# A minibinder for PTS glucose transporter subunit IIB

The target is PTS glucose transporter subunit IIB from Mycoplasmatota, possibly a single domain of it.

Target sequence: MNFKIKLKIVFLSIITLGFIWIKWSKESKNQGNTIYQSKKSGINVNRLLEYIGKDNIKHISNTSSRLVVEIINPEEIQIENIKKLGKVSGIMLNSKKLSIILNEYTSAVKEELELLRGK

Starting binder: SIEDLLKQLSREELLQFLQNFAQETGDETLGAQVMDMVPAMKPSPYADAEDIAEFAMDVYEEVKDDEEKRALFEAALKAQVALHNQ

This is the structural model for those sequences.
Amino acid sequence: MNFKIKLKIVFLSIITLGFIWIKWSKESKNQGNTIYQSKKSGINVNRLLEYIGKDNIKHISNTSSRLVVEIINPEEIQIENIKKLGKVSGIMLNSKKLSIILNEYTSAVKEELELLRGK
Amino acid sequence: SIEDLLKQLSREELLQFLQNFAQETGDETLGAQVMDMVPAMKPSPYADAEDIAEFAMDVYEEVKDDEEKRALFEAALKAQVALHNQ
Repeated sequence: MNFKIKLKIVFLSIITLGFIWIKWSKESKNQGNTIYQSKKSGINVNRLLEYIGKDNIKHISNTSSRLVVEIINPEEIQIENIKKLGKVSGIMLNSKKLSIILNEYTSAVKEELELLRGK
Repeated sequence: SIEDLLKQLSREELLQFLQNFAQETGDETLGAQVMDMVPAMKPSPYADAEDIAEFAMDVYEEVKDDEEKRALFEAALKAQVALHNQ
């Protein structure tokens, strides 16, 4: 194990001694159960499809906060243009997936994106 | 399994784990992307523990084939689970 990795493991151990985080975490678990979902996409989904590439999509799915697009070629994604669409709180692109945090707009954007891409 | 460990953690423990991993990884691109996502998820009522755990699995899938990055991910996760069990 090299010295740099050993230092990182020691650092992680020190952070985990932070018992204050345990108290904070317990109070956060009880947030509300009904979450508003917008019926409107809130962004230009035609442009989103253009920036991803219609033929670059294997599968579209979502979580409660994120649109998840399984992609063929990550090099075709115009990530900076996607960020400019608005309502994008966070974005991650890896070798297999583009993940976009859209929160209340997630379901509507996913539905419209499916409709536009393939009919 | 990694998925079973992630499911043991609360929402805030998952966010702390992801922040710790992003800060310790030598992969600056991955670290920056995770650090873009963590502050976006933290205030969001749409990002519950299940959602954040699924995101953490996507991060694991990106690093699992690199022995050093996988080891760091696993060490950070096990440290967080150990705190959870205290």

None of these binders has been made or tested; all structures and binding effects are predictions.

## 1. Mutant M41F

With M41F, the binder is predicted to outperform the starting design. Met41, in the binder's third helix, only grazes the target's Ile101, whereas phenylalanine rests against both Ile101 and Arg66. The binder resettles, its Val34 reaching the target's Met92 and its Asp51 gaining hydrogen bonds to the target's Ser64 and Ser65 backbone. A flat, rigid ring probably fills this space better than a flexible chain. M41F is carried forward.

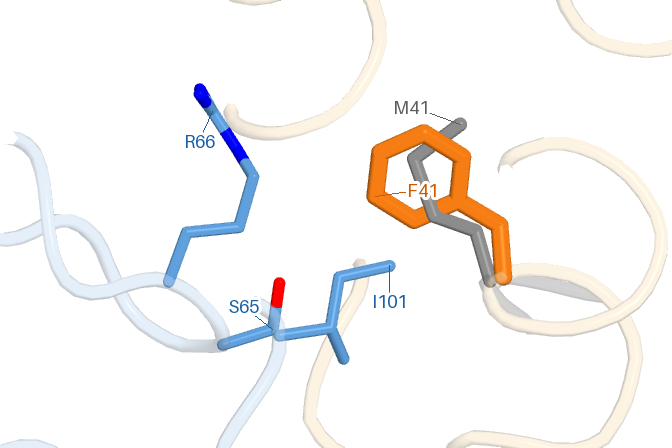
M41F, with the old side chain in gray, the new one in orange and the target's Ser65, Arg66 and Ile101 in blue. Throughout, dashed lines are the polar contacts of just the one model drawn; the text follows the consensus of the predictions, so the two can differ.

## 2. Mutant Y46D

Y46D greatly weakens the predicted interaction. From a binder loop, Tyr46 contacts the target's Ile35, Tyr36, Ser65, Asn103 and Glu104 and hydrogen-bonds to the Tyr36 backbone. Aspartate keeps only a bond from its own backbone to the target's Ser64, and the binder moves, losing hydrogen bonds from its Ser44 and Asp51. A short acid seems unable to span this site. Tyr46 stays.

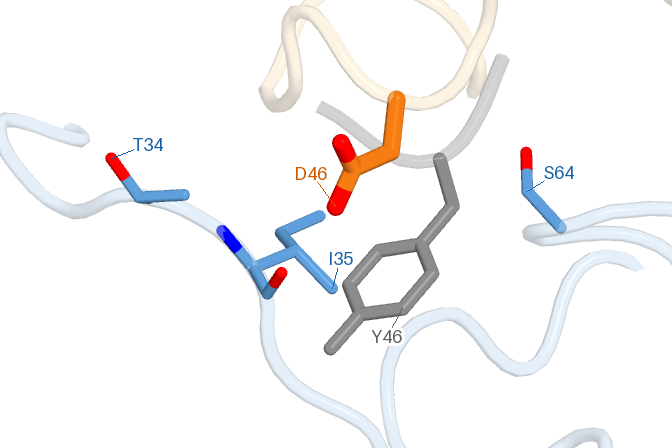
Y46D near the target's Thr34, Ile35 and Ser64, with the old binder laid onto the new pose.

## 3. Mutant F41V, F55R

For F41V with F55R, we would expect much weaker binding than for the best design so far. The binder's Phe41 and Phe55, the latter in the fourth helix, both lie against the target's Arg66. No reliable complex emerges for the mutant. Valine may leave a gap and arginine may repel Arg66, but their effects cannot be separated. Both are rejected.

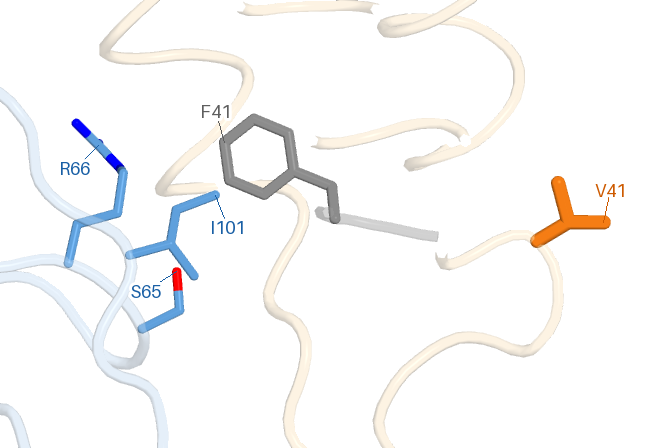
F41V near the target's Ser65, Arg66 and Ile101, with the mutant laid onto the earlier design's pose.

## 4. Mutant L30M, V34L

With L30M and V34L, the binder is expected to bind more tightly. Both positions lie in its third helix, and before and after, residue 30 brushes the target's Met92 while residue 34 presses against it. The binder shifts, adding contacts from Glu62, Leu72 and Leu83 to the target's Ser95, Ile5 and Phe19, respectively, although its Asp58 loses a salt bridge to the target's Arg66. Longer hydrophobic side chains may improve the fit, but neither change can be credited alone. Both are carried forward.

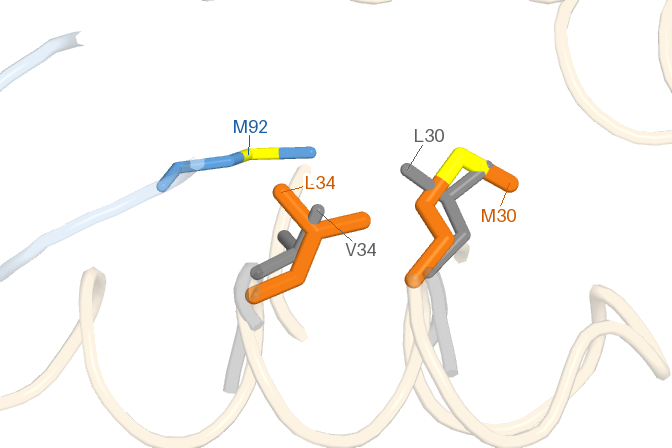
V34L and L30M beside the target's Met92, with the old binder laid onto the new pose.

## 5. Mutant F41W

F41W probably makes a worse binder, according to the model. Tryptophan keeps phenylalanine's contacts with the target's Arg66 and Ile101 and adds a hydrogen bond to Ser65, while the binder's Leu83 leaves the target's Phe19. The contacts do not clearly explain the decline, though the larger ring may fit less comfortably. Phe41 stays.

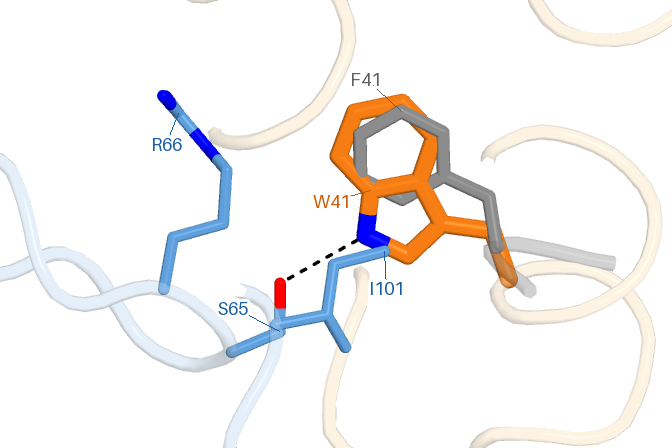
F41W beside the target's Ser65, Arg66 and Ile101.

## 6. Mutant Y46E

The Y46E mutant is predicted to fall far short of the best design so far. Glutamate loses tyrosine's hydrogen bonds and retains only a faint touch on the target's Ile35. Lengthening the acid therefore does not help. A carboxylate cannot donate a hydrogen bond to the target's Tyr36 backbone and may be repelled by its Glu104. The change is dropped.

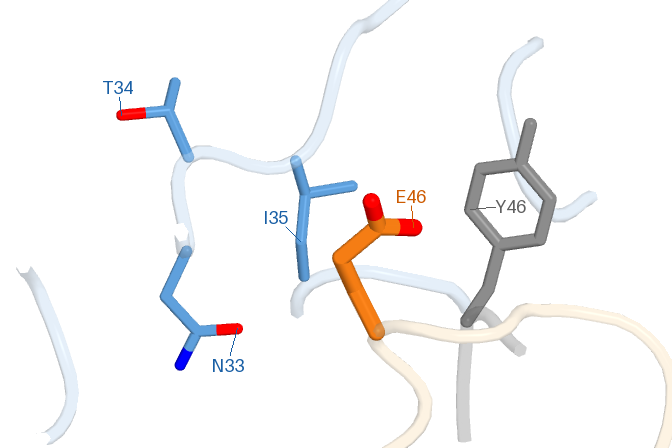
Y46E near the target's Asn33, Thr34 and Ile35, with the old binder laid onto the new pose.

## 7. Mutant Q33L, S44L

Together, Q33L and S44L sharply weaken the modelled interaction. Gln33, in the binder's third helix, lies against the target's Met92, and the binder's loop residue Ser44 hydrogen-bonds to the target's Asn103. The mutant cannot be placed on the target with confidence. Leucine cannot replace the serine hydroxyl, but either change could be responsible, and neither is kept.

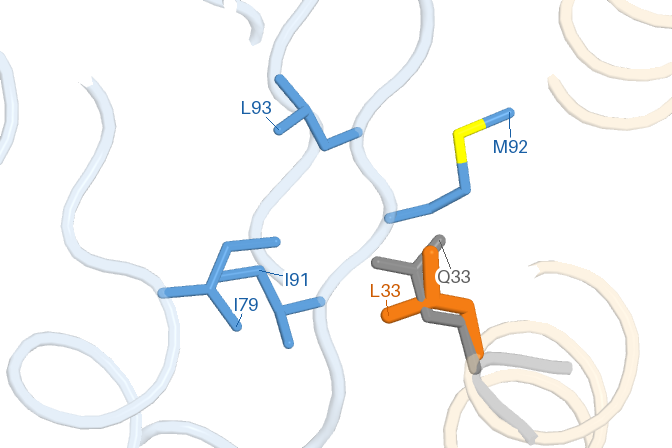
Q33L near the target's Ile79, Ile91, Met92 and Leu93.

## 8. Mutant Q33V, P45S

For Q33V with P45S, we would expect weaker binding. Valine still meets the target's Met92, but serine gives up the light contact that the binder's loop proline makes with the target's Gln31 and Ile35. The binder's Leu34 and Glu62 also lose packing against the target's Met92 and Ser95, respectively. Valine suits helices poorly and serine may loosen the loop, so either could contribute. Both are rejected.

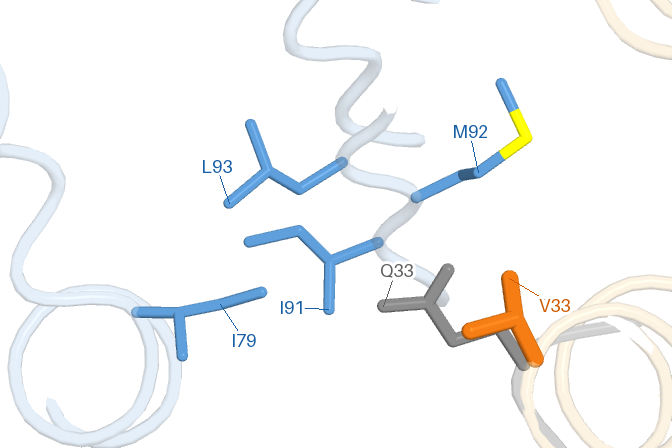
Q33V near the target's Ile79, Ile91, Met92 and Leu93.

## 9. Mutant E3V

With E3V, the binder is expected to bind about as tightly as before. Neither side chain at this position in its first helix makes lasting contact with the target. The binder's Leu83 loses the target's Phe19 without evident cost, suggesting that this contact is dispensable. The change is not kept.

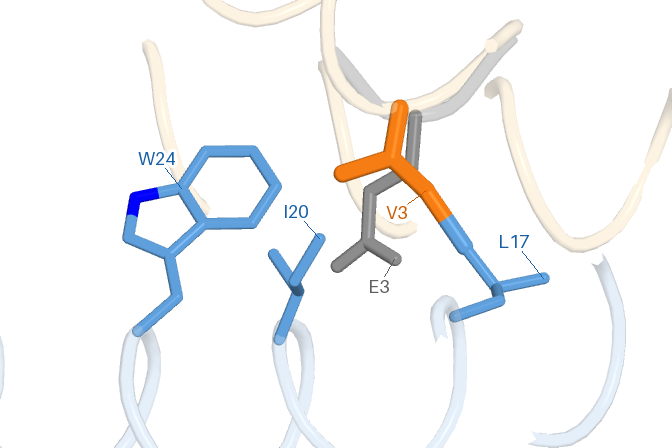
E3V and the target's Leu17, Ile20 and Trp24, with the old binder laid onto the new pose.

## 10. Mutant Y46A, D51S

Y46A with D51S is likely a far worse binder, by prediction. Asp51, in the binder's fourth helix, hydrogen-bonds to the target's Thr63, Ser64 and Ser65 and forms a salt bridge with Arg66; serine merely lies against Thr63. Alanine at binder position 46 keeps only the target's Ile35 and the backbone bond to Ser64. The binder moves, and its Phe41 leaves the target's Arg66. Both changes strip away contacts, so their shares of the loss are unknown. Neither is kept.

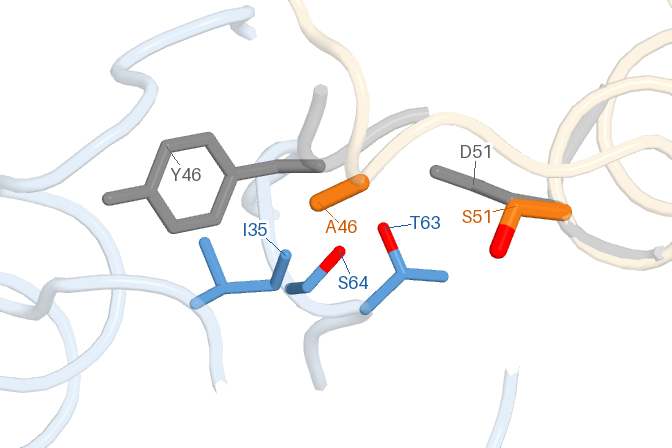
Y46A and D51S near the target's Ile35, Thr63 and Ser64, with the old binder laid onto the new pose.

## 11. Mutant S10T

The S10T mutant is predicted to perform like the best design so far. Ser10, in a binder loop, skims the target's Ser28, and threonine makes no persistent contact. As the binder shifts, its Leu72 and Leu83 lose the target's Ile5 and Phe19, contacts that appear to be peripheral. Ser10 stays.

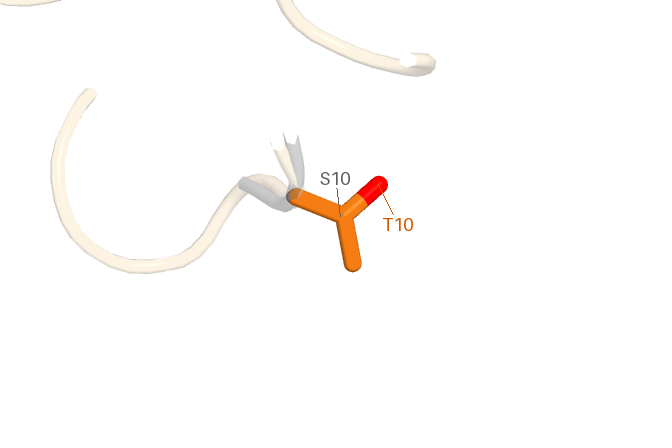
S10T, with the old binder laid onto the new pose and no target residue near enough to draw.

## 12. Mutant A47Q

A47Q substantially weakens the computed interaction. Ala47, in the binder's loop, lightly touches the target's Ser64 and Ser65, and glutamine brushes only Ser64. The larger effects fall on its neighbors: as the binder moves, its Tyr46 loses hydrogen bonds to the target's Tyr36 and Ser64, and its Ser44 loses the bond to the target's Asn103. The extra bulk probably displaces the loop. Ala47 stays.

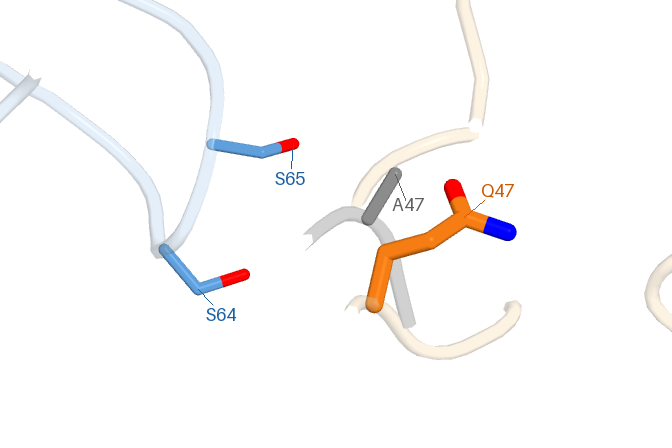
A47Q beside the target's Ser64 and Ser65.

## 13. Mutant Y46Q

For Y46Q, we would expect binding on par with the best design so far. Glutamine loses packing against the target's Ile35 and Tyr36 but still reaches Ser65, Asn103 and Glu104, and the hydrogen bonds to Ser64 and the Tyr36 backbone survive. Glutamate is nearly the same shape yet fares much worse, so the site seems to need a long, neutral hydrogen-bond donor more than a ring. With no gain, Tyr46 stays.

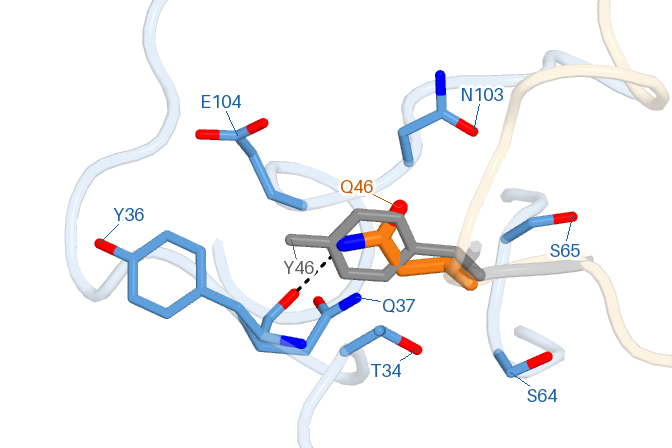
Y46Q among the target's Thr34, Tyr36, Gln37, Ser64, Ser65, Asn103 and Glu104.

## 14. Mutant A40S, F55I

With A40S and F55I, the binder is expected to bind far less tightly. In its third helix, serine keeps alanine's contact with the target's Ser89 and adds a hydrogen bond to that residue's backbone. Isoleucine at binder position 55 keeps the target's Arg66 but loses Met92. The binder's Met37 also pulls away from the target's Gly90 and Ile91, and its Phe41 from Arg66. Either change might cause this wider loosening, and both are rejected.

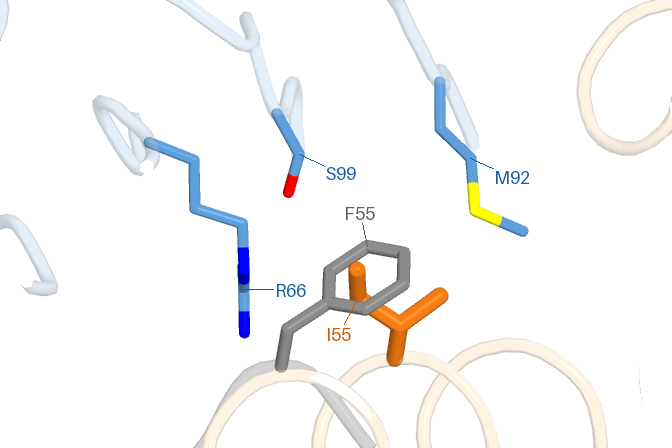
F55I near the target's Arg66, Met92 and Ser99.

## 15. Mutant P45D, Q80I

P45D with Q80I probably gives a worse binder in the model. In the binder's loop, aspartate still grazes the target's Ile35 but no longer Gln31. Position 80, in the fifth helix, stays out of regular contact. The binder shifts and loses the target's Ile5 and Phe19, but so does the neutral S10T mutant, so those losses explain little. Proline may help shape the loop, although it is never replaced alone. Neither change is kept.

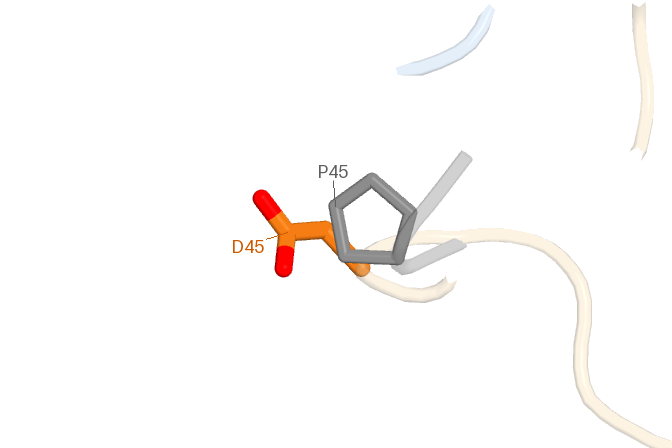
P45D, with the old binder laid onto the new pose and no target residue within drawing range.

## 16. Mutant D51W, F55D

The mutant combining D51W and F55D is predicted to perform far below the best design so far. No dependable binding arrangement is found. Tryptophan puts a bulky ring where the binder's Asp51 bonds to the target's Thr63 through Arg66, while aspartate puts a charge where Phe55 covers the target's Met92. Either mismatch could be enough, and both changes are dropped.

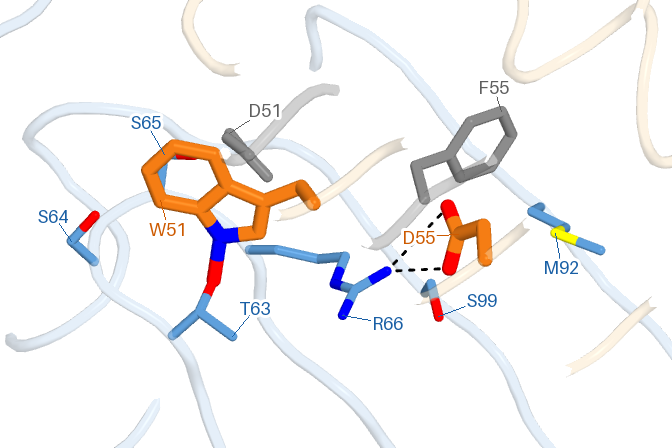
D51W and F55D near the target's Thr63, Ser64, Ser65, Arg66, Met92 and Ser99.

## 17. Mutant F55L, E68K

F55L and E68K together leave the predicted interaction about the same. Leucine keeps the target's Arg66 but loses Met92, and lysine, in the binder's fifth helix, gives up glutamate's contact with the target's Ile5. The binder shifts, also releasing the target's Phe19. Since F55I likewise loses Met92, that loss alone is unlikely to explain mutant 14. Neither change is adopted.

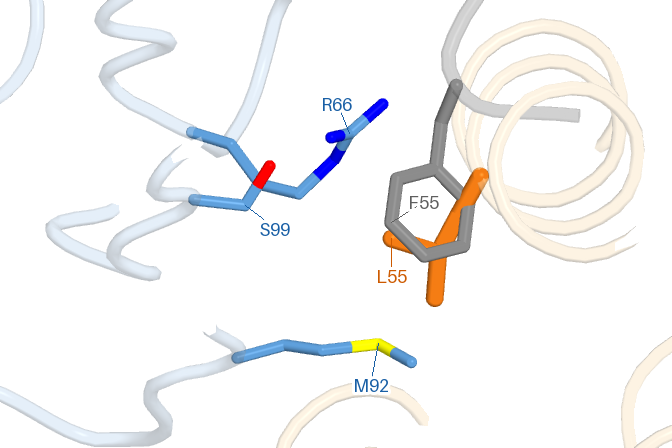
F55L near the target's Arg66, Met92 and Ser99.

## 18. Mutant E62L

For E62L, we would expect much weaker binding. Glu62, in the binder's fourth helix, lies against the target's Asn94 and Ser95 and hydrogen-bonds to both the side chain and backbone of Ser95. Leucine keeps only the Asn94 contact. The binder's Asp58 trades packing against the target's Lys97 for bonds to Arg66 and Asn94, evidently without compensating. This polar target loop seems to need a hydrogen-bonding partner. Glu62 stays.

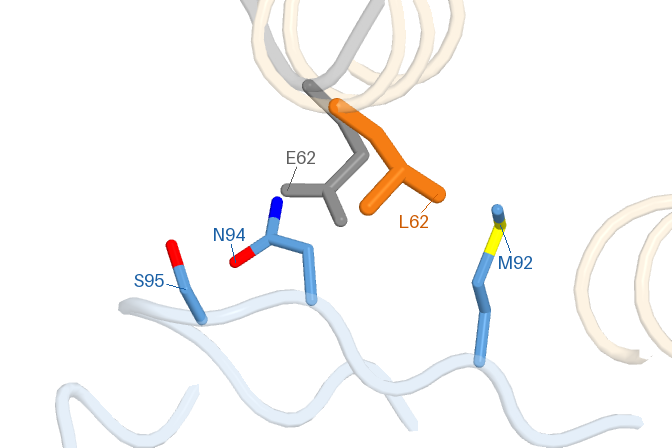
E62L near the target's Met92, Asn94 and Ser95.

## 19. Mutant L34F

With L34F, the binder is expected to bind far less tightly. Its Leu34 sits against the target's Met92, whereas the phenylalanine mutant yields no trustworthy complex. Valine and leucine both fit here, so the ring is probably too bulky, though there are no contacts to confirm this. Leu34 stays.

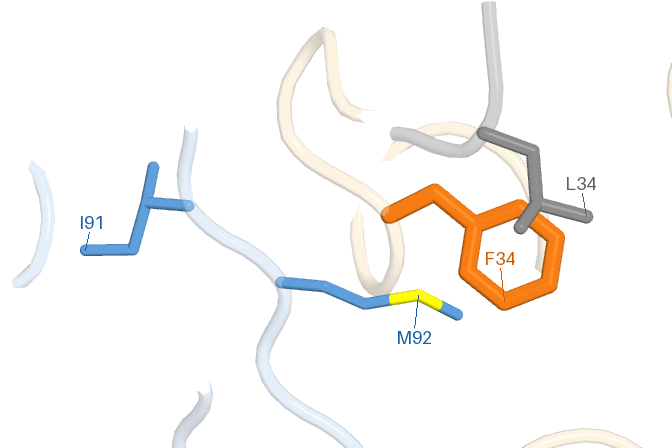
L34F near the target's Ile91 and Met92, with the mutant laid onto the earlier design's pose.

## The final design

The best design overall is mutant 4, which carries L30M, V34L and M41F. It is predicted to bind far better than the starting design, and its interface is modelled with confidence.

Final binder: SIEDLLKQLSREELLQFLQNFAQETGDETMGAQLMDMVPAFKPSPYADAEDIAEFAMDVYEEVKDDEEKRALFEAALKAQVALHNQ

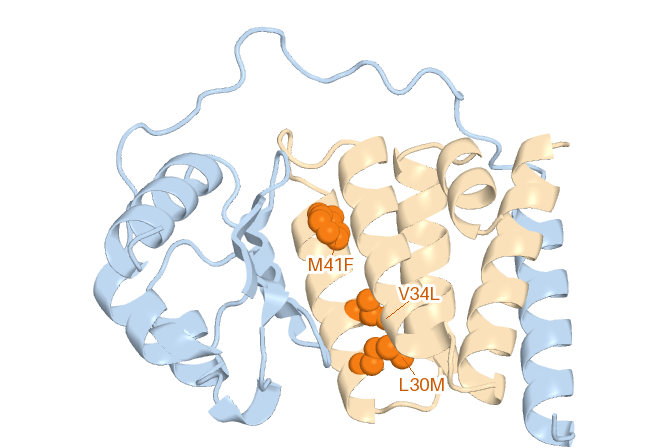
The final complex, with the target in pale blue, the binder in pale orange and the side chains that differ from the start as orange spheres.

## What the predictions favor

The predictions favor a hydrophobic center on the target's strands, around Met92, Ile101 and the stem of Arg66. The binder covers it with Leu34, Met37, Phe41, Phe55 and Val59. Size matters: phenylalanine beats both methionine and tryptophan at position 41 but appears too large at 34. Leucine seems tolerable at 55, whereas both mutants with a charge there fare badly, each alongside another change.

Around this center, the target's loops favor polar partners. Binder position 46 needs a long, neutral donor such as tyrosine or glutamine, and acids there should be avoided. Glu62 supplies hydrogen bonds to the target's Ser95 that leucine cannot, and position 47 is best kept small. The binder's Asp51, bonded to the target's Thr63 through Arg66, also looks worth preserving, as do its Ser44 and Pro45, though these are only changed in pairs.

Binder positions 3 and 10 appear tolerant, and contacts with the target's Ile5 and Phe19 seem optional. An added hydrogen bond is no guarantee of better predicted binding, so the changes to avoid are above all those that crowd the center or unseat the binder loop from Ser44 to Ala47.